User: My target is Rv0494, an uncharacterized HTH-type transcriptional regulator from Mycobacterium tuberculosis.

Target sequence: MVEPMNQSSVFQPPDRQRVDERIATTIADAILDGVFPPGSTLPPERDLAERLGVNRTSLRQGLARLQQMGLIEVRHGSGSVVRDPEGLTHPAVVEALVRKLGPDFLVELLEIRAALGPLIGRLAAARSTPEDAEALCAALEVVQQADTAAARQAADLAYFRVLIHSTRNRALGLLYRWVEHAFGGREHALTGAYDDADPVLTDLRAINGAVLAGDPAAAAATVEAYLNASALRMVKSYRDRA

Starting minibinder: SKERMRRILEGNIAQSNRELEIIDGMMEEARDEGKDKEYEWLKKVKRLFERNREREKKALRDL

A model of the two together, with the target as the first chain:
């Protein structure tokens, strides 16, 4: 059941929360596609509501989302002004940019991730506490017990949250959350990277061992190797559009 | 120890070589199928992995 939706089936009325999210997504995609260039004005709210088949309250909530994202500046009654999306840091904008920019932006995210890996490993090995070691081992056990690619993906993200906490670097924590959000909207295109449990577990065990041994150089090298291997698996998963 | 670290770095470089071979294979497939945009994208992927391998090689030399 993969036939293209016609326009009328796209604009069916969902529940209120879904409606304002769909409104924001639809307009954000149009902005990023250049249909509404930076500096231009969106159609008046009445016209937008009619075109989208939604009431004005739902539309206003969708426009408020777009303003919170920095994509528009809401103007009362006269139509909202489109902002330049370049340089915006709101996680939902980054997620939409990954969707729109496609594979090139994925490569750029993977580059940043690869640069951060050695630092994460080095600091975690140098700074982890016995409590961190217990949390890391517990998180690794969850990865081991994951029996689907999706569960393994979630467990891997959880392992890295503990690892990054172990660095005692709050700026890394914030950067990781930004990167995590940037990957989170890939519509499961990257979940295929977790189809095979063995390479994930092998590499995470190597990281865990180096960190618990307090060996910063080994921890840096093992995180780097894992992130490179996982990057290739993500590239393959994304290429397959699975 | 330096011996353990040498073994790790040599393993990482060997892994990077295998990864680049896989990427080259994907690029060849894209070219054979006339997928020009995918081919150009995979070139960017290849450059990323080449830079990663150079970092690993430098780390080994500096050991």

How does this design sit on the target?

Expert: The structures and binding outcomes here are all predictions, with no measurements behind them. The binder has 63 residues, so any higher residue number belongs to the target.

Its first helix runs from target Asp215 to Arg239, with Glu19, Ile22 and Ile23 gathered around Leu232. On the second, Trp41 lies against Pro103, Val107, Val235 and Tyr238, while Val45, Leu48 and Phe49 extend the nonpolar face. Salt bridges reach target Asp104, Glu111, Asp215, Glu224 and Arg239. This is our initial working design.

User: Does it bind better with Trp41 to Phe, Phe49 to His, Arg51 to Ile and Glu56 to Gln?

Expert: No, it is predicted to bind far worse. No reliable pose emerges, so explanations are tentative: Ile51 cannot keep arginine's salt bridge to target Glu111, and His49 is more polar than the ring that covered Ala231 and Leu232.

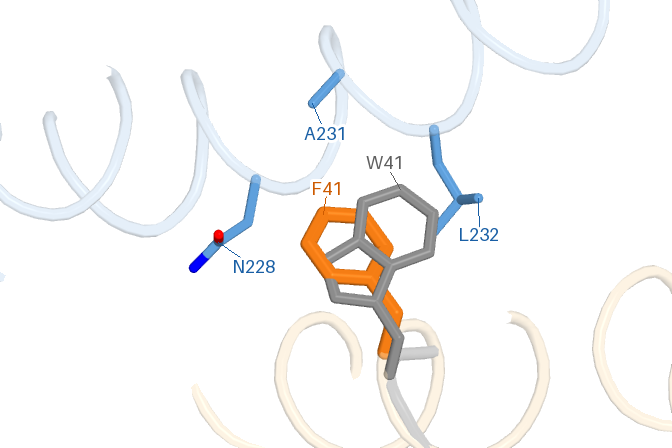
Trp41 to Phe, with the old binder overlaid on the new pose, shows the old side chain in gray, the new in orange, and target Asn228, Ala231 and Leu232 in blue. Dashes in these pictures mark polar contacts in a single prediction; the text follows the consensus of the predictions, so the two can differ.

User: Does the mutant with Glu19 to Phe and Ile22 to Met bind more tightly or more loosely?

Expert: Far more loosely, by prediction. Both original residues touch target Leu232, and Glu19 also hydrogen-bonds to the Ala229 backbone. The replacements may disturb that fit, but their placement is too uncertain to tell.

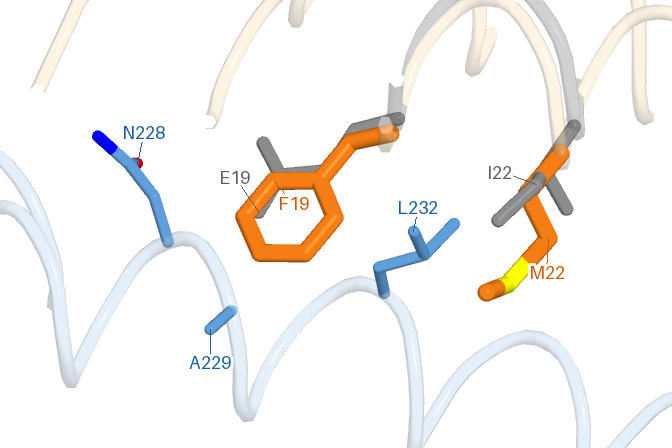
Glu19 to Phe and Ile22 to Met appear with target Asn228, Ala229 and Leu232.

User: Should I expect Ala30 to Val, Glu38 to Asp and Trp41 to Ser to boost binding?

Expert: No, expect a steep decline, with no dependable pose. Serine probably leaves Trp41's hydrophobic patch uncovered, and the shorter Asp38 may miss Glu38's salt-bridge partner, target Arg239.

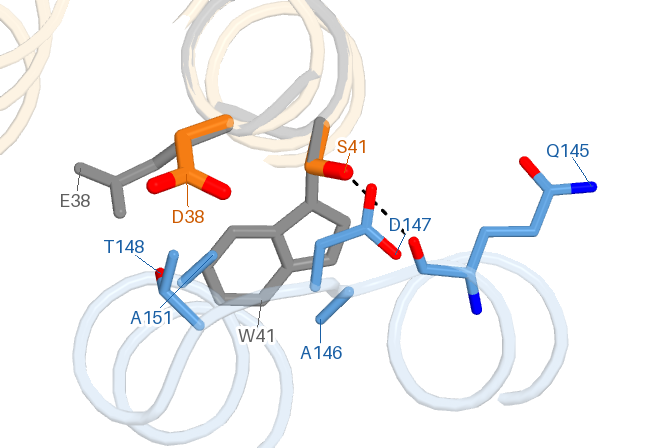
Trp41 to Ser and Glu38 to Asp are overlaid in the new pose near target Gln145, Asp147 and Thr148.

User: Would Lys35 to Leu, Lys37 to Ala and Trp41 to Glu raise or lower binding?

Expert: Lower it sharply, the prediction says, and the binder has no clear placement. Neither lysine has a steady target contact, so suspicion falls on putting a charge where Trp41 met nonpolar side chains.

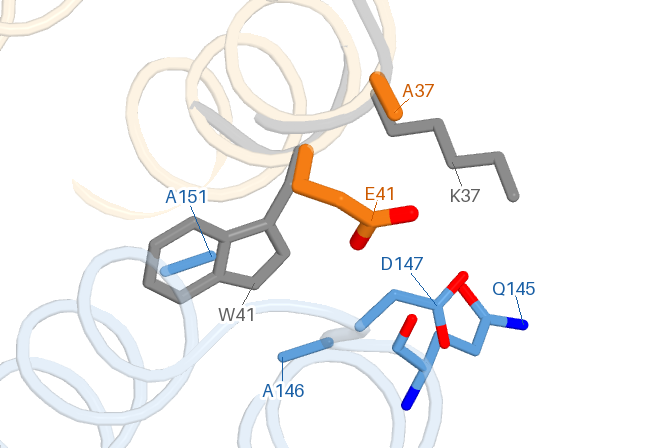
Trp41 to Glu and Lys37 to Ala are overlaid in the new pose near target Gln145, Ala146 and Asp147.

User: Is binding better with Arg4 to Tyr, Asn12 to Trp, Gln15 to Tyr and Glu19 to Asn?

Expert: No, computed binding is far worse, and the pose is unreliable. Arg4 paired with target Asp215, while the others hydrogen-bonded to the backbone at Ala221, Ala225 and Ala229. Large rings may not fit where the helices approach so closely.

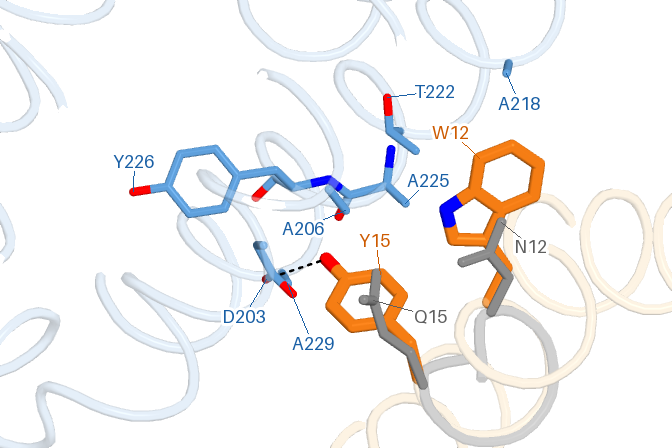
Gln15 to Tyr and Asn12 to Trp are overlaid in the new pose near target Asp203, Ala225 and Tyr226.

User: Do Glu19 to Leu, Glu38 to Asp and Arg51 to Lys tighten or loosen binding?

Expert: They are predicted to loosen it greatly, leaving no trustworthy pose. Leu19 cannot make glutamate's hydrogen bond. Asp38 and Lys51 keep their charges but may lack the reach for target Arg239 and Glu111.

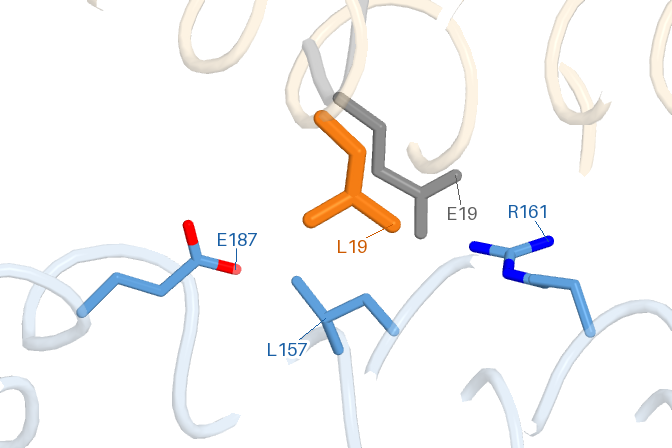
Glu19 to Leu is overlaid in the new pose near target Leu157, Arg161 and Glu187.

User: Should I expect a boost from Ile22 to Tyr and Asn52 to His?

Expert: Yes, a boost is predicted. Tyr22 keeps the contact with target Leu232 and extends to Lys236, while His52 preserves asparagine's hydrogen bond and packing with Asn228. Broader coverage may help, though neither mutation is tested alone. Both enter the working design.

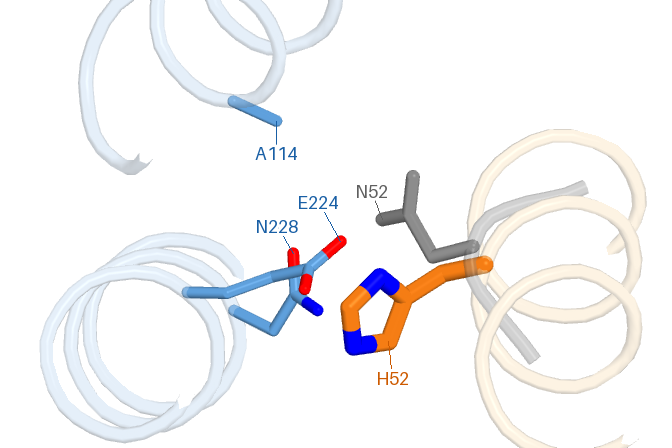
Asn52 to His appears with target Ala114, Glu224 and Asn228.

User: Relative to that design, would Asn12 to Leu, Gln15 to Trp, Ala30 to Gln and Trp41 to Leu raise or lower binding?

Expert: Lower it greatly, in the prediction, with no settled pose. The side chains that hydrogen-bonded to the target backbone at Ala221, Ala225 and Pro103 all go, and Leu41 probably covers less than tryptophan.

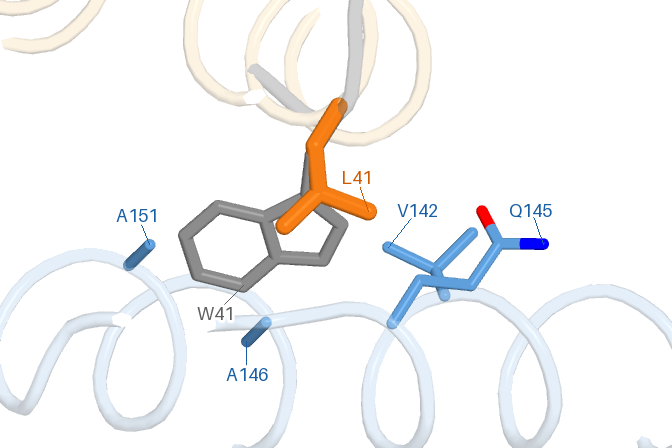
Trp41 to Leu is overlaid in the new pose near target Val142, Gln145 and Ala146.

User: Does it bind better with Glu19 to Asp, Tyr22 to Ile and Met26 to Trp?

Expert: Yes, slightly better, as modelled. Met26 touched target Arg239, whereas Trp26 spreads across Leu232, Val235, Lys236 and Arg239. That broad ring may outweigh the losses: Ile22 only grazes Leu232, and positions 15, 19 and 26 lose hydrogen bonds. All three mutations carry forward.

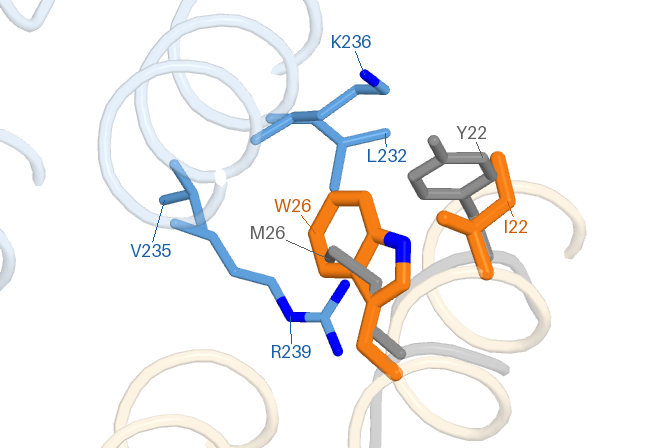
Met26 to Trp and Tyr22 to Ile appear with target Leu232, Val235, Lys236 and Arg239.

User: Is binding tighter or looser with Glu38 to Asp and His52 to Val?

Expert: Far looser than the working design, by prediction. Asp38 loses the packing and salt bridge with target Arg239, apparently falling short. Val52 still touches Asn228 but cannot hydrogen-bond to it. Either loss could contribute.

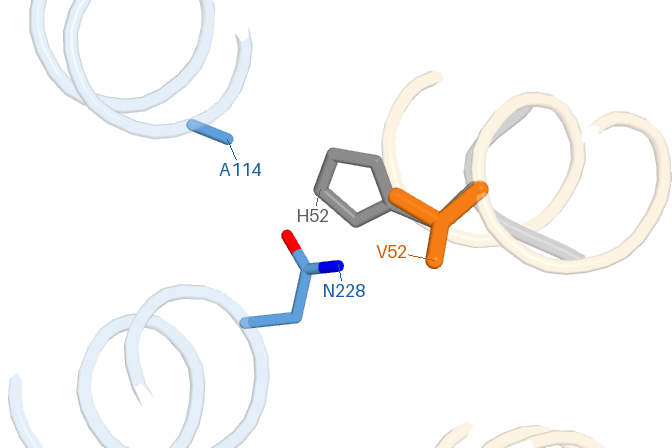
His52 to Val appears with target Ala114 and Asn228.

User: Should Gln15 to Arg, Trp41 to Phe, His52 to Val and Glu56 to Gln boost binding?

Expert: No, expect about the same. Arg15 gains a salt bridge to target Asp203 where glutamine had no steady partner. This may offset the hydrogen bonds that Phe41 and Val52 give up to Pro103 and Asn228. Gln56 only brushes Glu224. The working design stays.

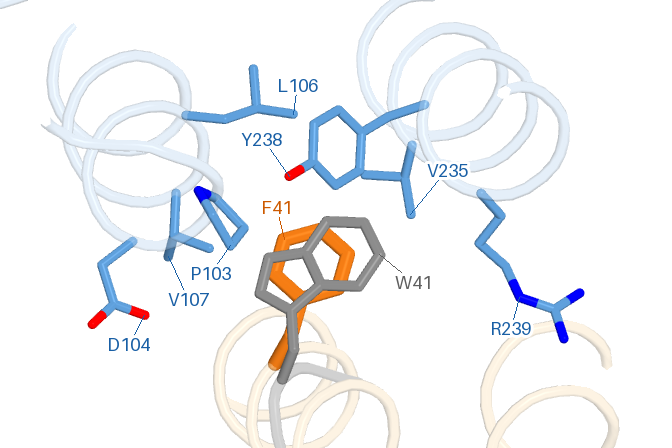
Trp41 to Phe appears with target Pro103, Val107, Val235 and Tyr238.

User: Would just Trp41 to Phe and His52 to Val raise or lower binding?

Expert: Lower it a great deal, as computed. Both hydrogen bonds disappear, as does position 41's contact with target Tyr238. Comparison with the previous mutant suggests that Arg15, Gln56 or both compensate for this pair.

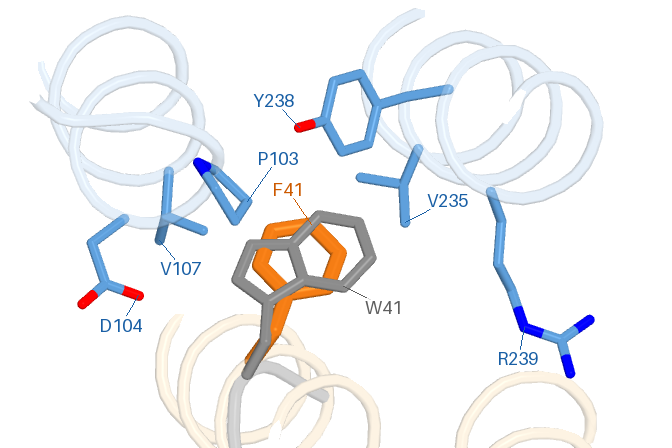
Trp41 to Phe is shown among target Pro103, Asp104, Val107, Val235 and Tyr238.

User: Is binding better with Met5 to Ile, Trp26 to Glu, Glu38 to Asp and Lys44 to Thr?

Expert: No, it is predicted to be far worse, without a credible pose. Glu26 probably cannot replace tryptophan's broad packing around target Leu232 and Val235, and Thr44 cannot form lysine's salt bridge to Asp104.

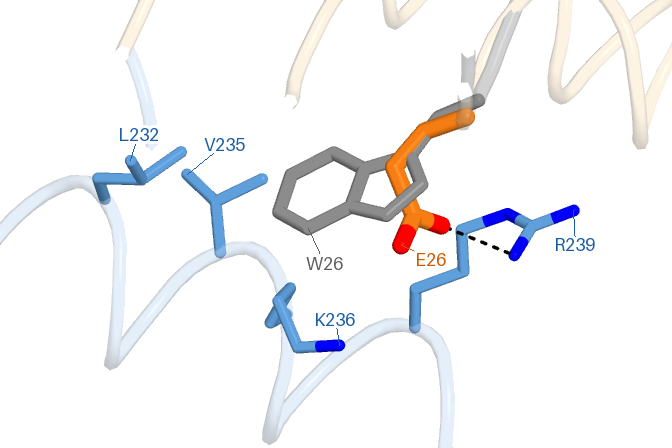
Trp26 to Glu appears with target Leu232, Val235, Lys236 and Arg239.

User: Does the mutant with Asp19 to Ser, Ala30 to Gln and Trp41 to Met hold more tightly or more loosely?

Expert: More loosely, in the model, and it sits differently. Met41 meets target Pro118, Leu119 and Arg122, while position 19 leaves Leu232 to skim Leu175 and Trp178. Losing the ring at 41 may weaken the original anchorage.

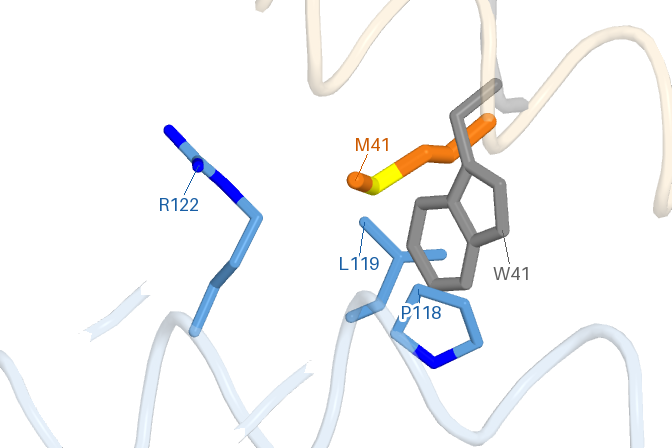
Trp41 to Met is overlaid in the new pose near target Pro118, Leu119 and Arg122.

User: Should I expect a boost from Gln15 to Arg, Glu33 to Ala, Trp41 to Phe and Glu50 to Gln?

Expert: Yes, a slight one is predicted. Unlike glutamine, Arg15 pairs with target Asp203, hydrogen-bonds to the Ala225 backbone and touches Ala229. Phe41 retains tryptophan's packing partners, suggesting that the ring matters more than its hydrogen bond. Positions 33 and 50 have no steady target contact before or after. All four mutations join the working design.

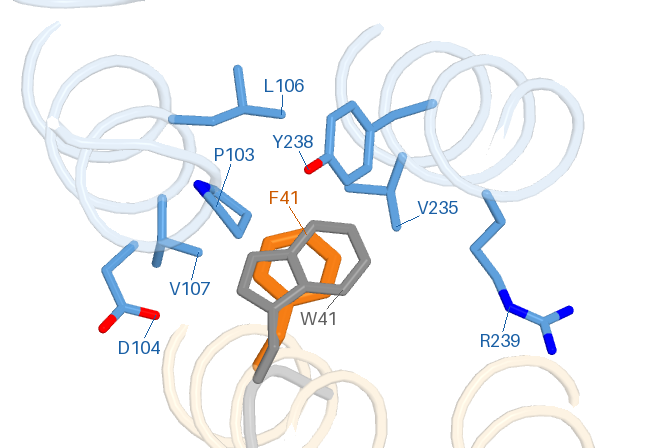
Trp41 to Phe is drawn with target Pro103, Leu106, Val107, Val235 and Tyr238.

User: Would Asp19 to Tyr, His52 to Val and Glu56 to Gln raise or lower binding?

Expert: Raise it slightly, by prediction. Tyr19 adds target Asn228 and Ala229 to aspartate's Leu232 contact. Val52 rests against Glu224 and Asn228 without histidine's hydrogen bond, but binder Ser16 now bonds to Asn228. Gln56 removes a negative charge near Glu224, possibly easing repulsion. These mutations are kept.

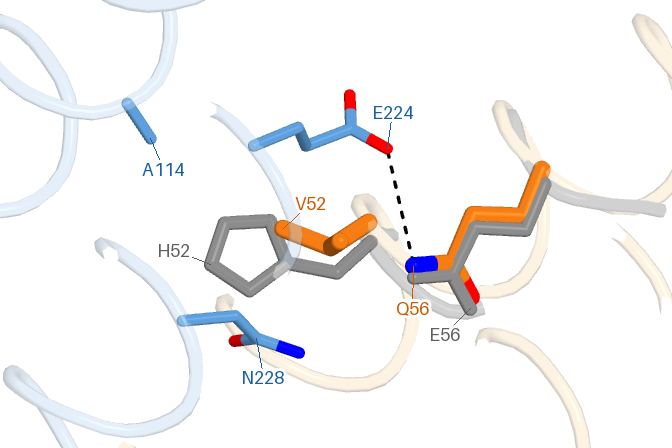
His52 to Val and Glu56 to Gln appear with target Ala114, Glu224 and Asn228.

User: Does it bind better with Glu29 to Gln and Val45 to Met?

Expert: No, modelled binding is worse. Gln29 reduces the salt bridge with target Arg239 to a hydrogen bond, while Met45 reaches beyond Val235 to Val107 and Leu110. Lost charge pairing or crowding could outweigh the added packing.

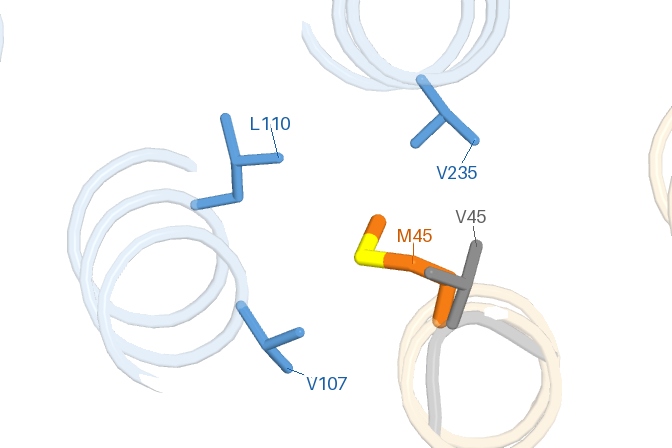
Val45 to Met appears with target Val107, Leu110 and Val235.

User: Is binding tighter or looser with Glu29 to Gln, Phe41 to Met and Val45 to Trp?

Expert: Looser, as predicted. Trp45 adds contacts with target Val107, Ala231 and Leu232, but Met41 loses Val235, and the salt bridges from binder positions 4 and 29 disappear. So does Ser16's bond to Asn228, suggesting that the changes shift the wider interface.

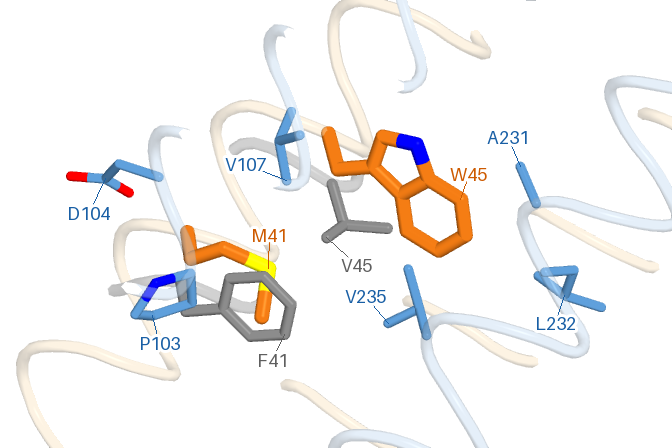
Phe41 to Met and Val45 to Trp appear with target Pro103, Val107, Ala231, Leu232 and Val235.

User: Which design comes out best, and what does this target want?

Expert: The best carries Arg15, Tyr19, Trp26, Ala33, Phe41, Gln50, Val52 and Gln56. It is predicted to bind far better than the start, with a confidently modelled interface.

Its sequence: SKERMRRILEGNIARSNRYLEIIDGWMEEARDAGKDKEYEFLKKVKRLFQRVRERQKKALRDL

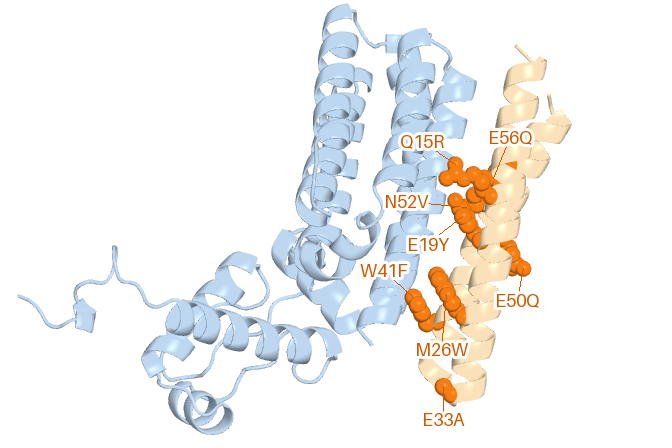
The whole complex shows the target in pale blue and the binder in pale orange, with side chains changed from the start as orange spheres.

The predictions favor aromatic cover over the target's nonpolar surface: binder Tyr19, Trp26 and Phe49 around Leu232, and Phe or Trp at 41 against Pro103, Val107 and Val235. Met5, Ile8, Ile23, Val45 and Leu48 supply further hydrophobic packing.

Around that face they favor complementary charges, with binder Arg4, Arg15, Lys44, Arg51 and Arg55 meeting target Asp215, Asp203, Asp104, Glu111 and Glu224, respectively, and Glu29 and Glu38 meeting Arg239. Small polar residues at 12 and 16 hydrogen-bond to the Ala221 backbone and Asn228. Position 52 accepts histidine, while valine fares acceptably only in mutants that also have Arg15 and Gln56.

They argue against a nonaromatic residue at 41, shortening Glu38, putting an acid at 26, or neutralizing Glu29 while enlarging Val45. Every mutant combines several mutations, so these preferences for individual positions remain inferences.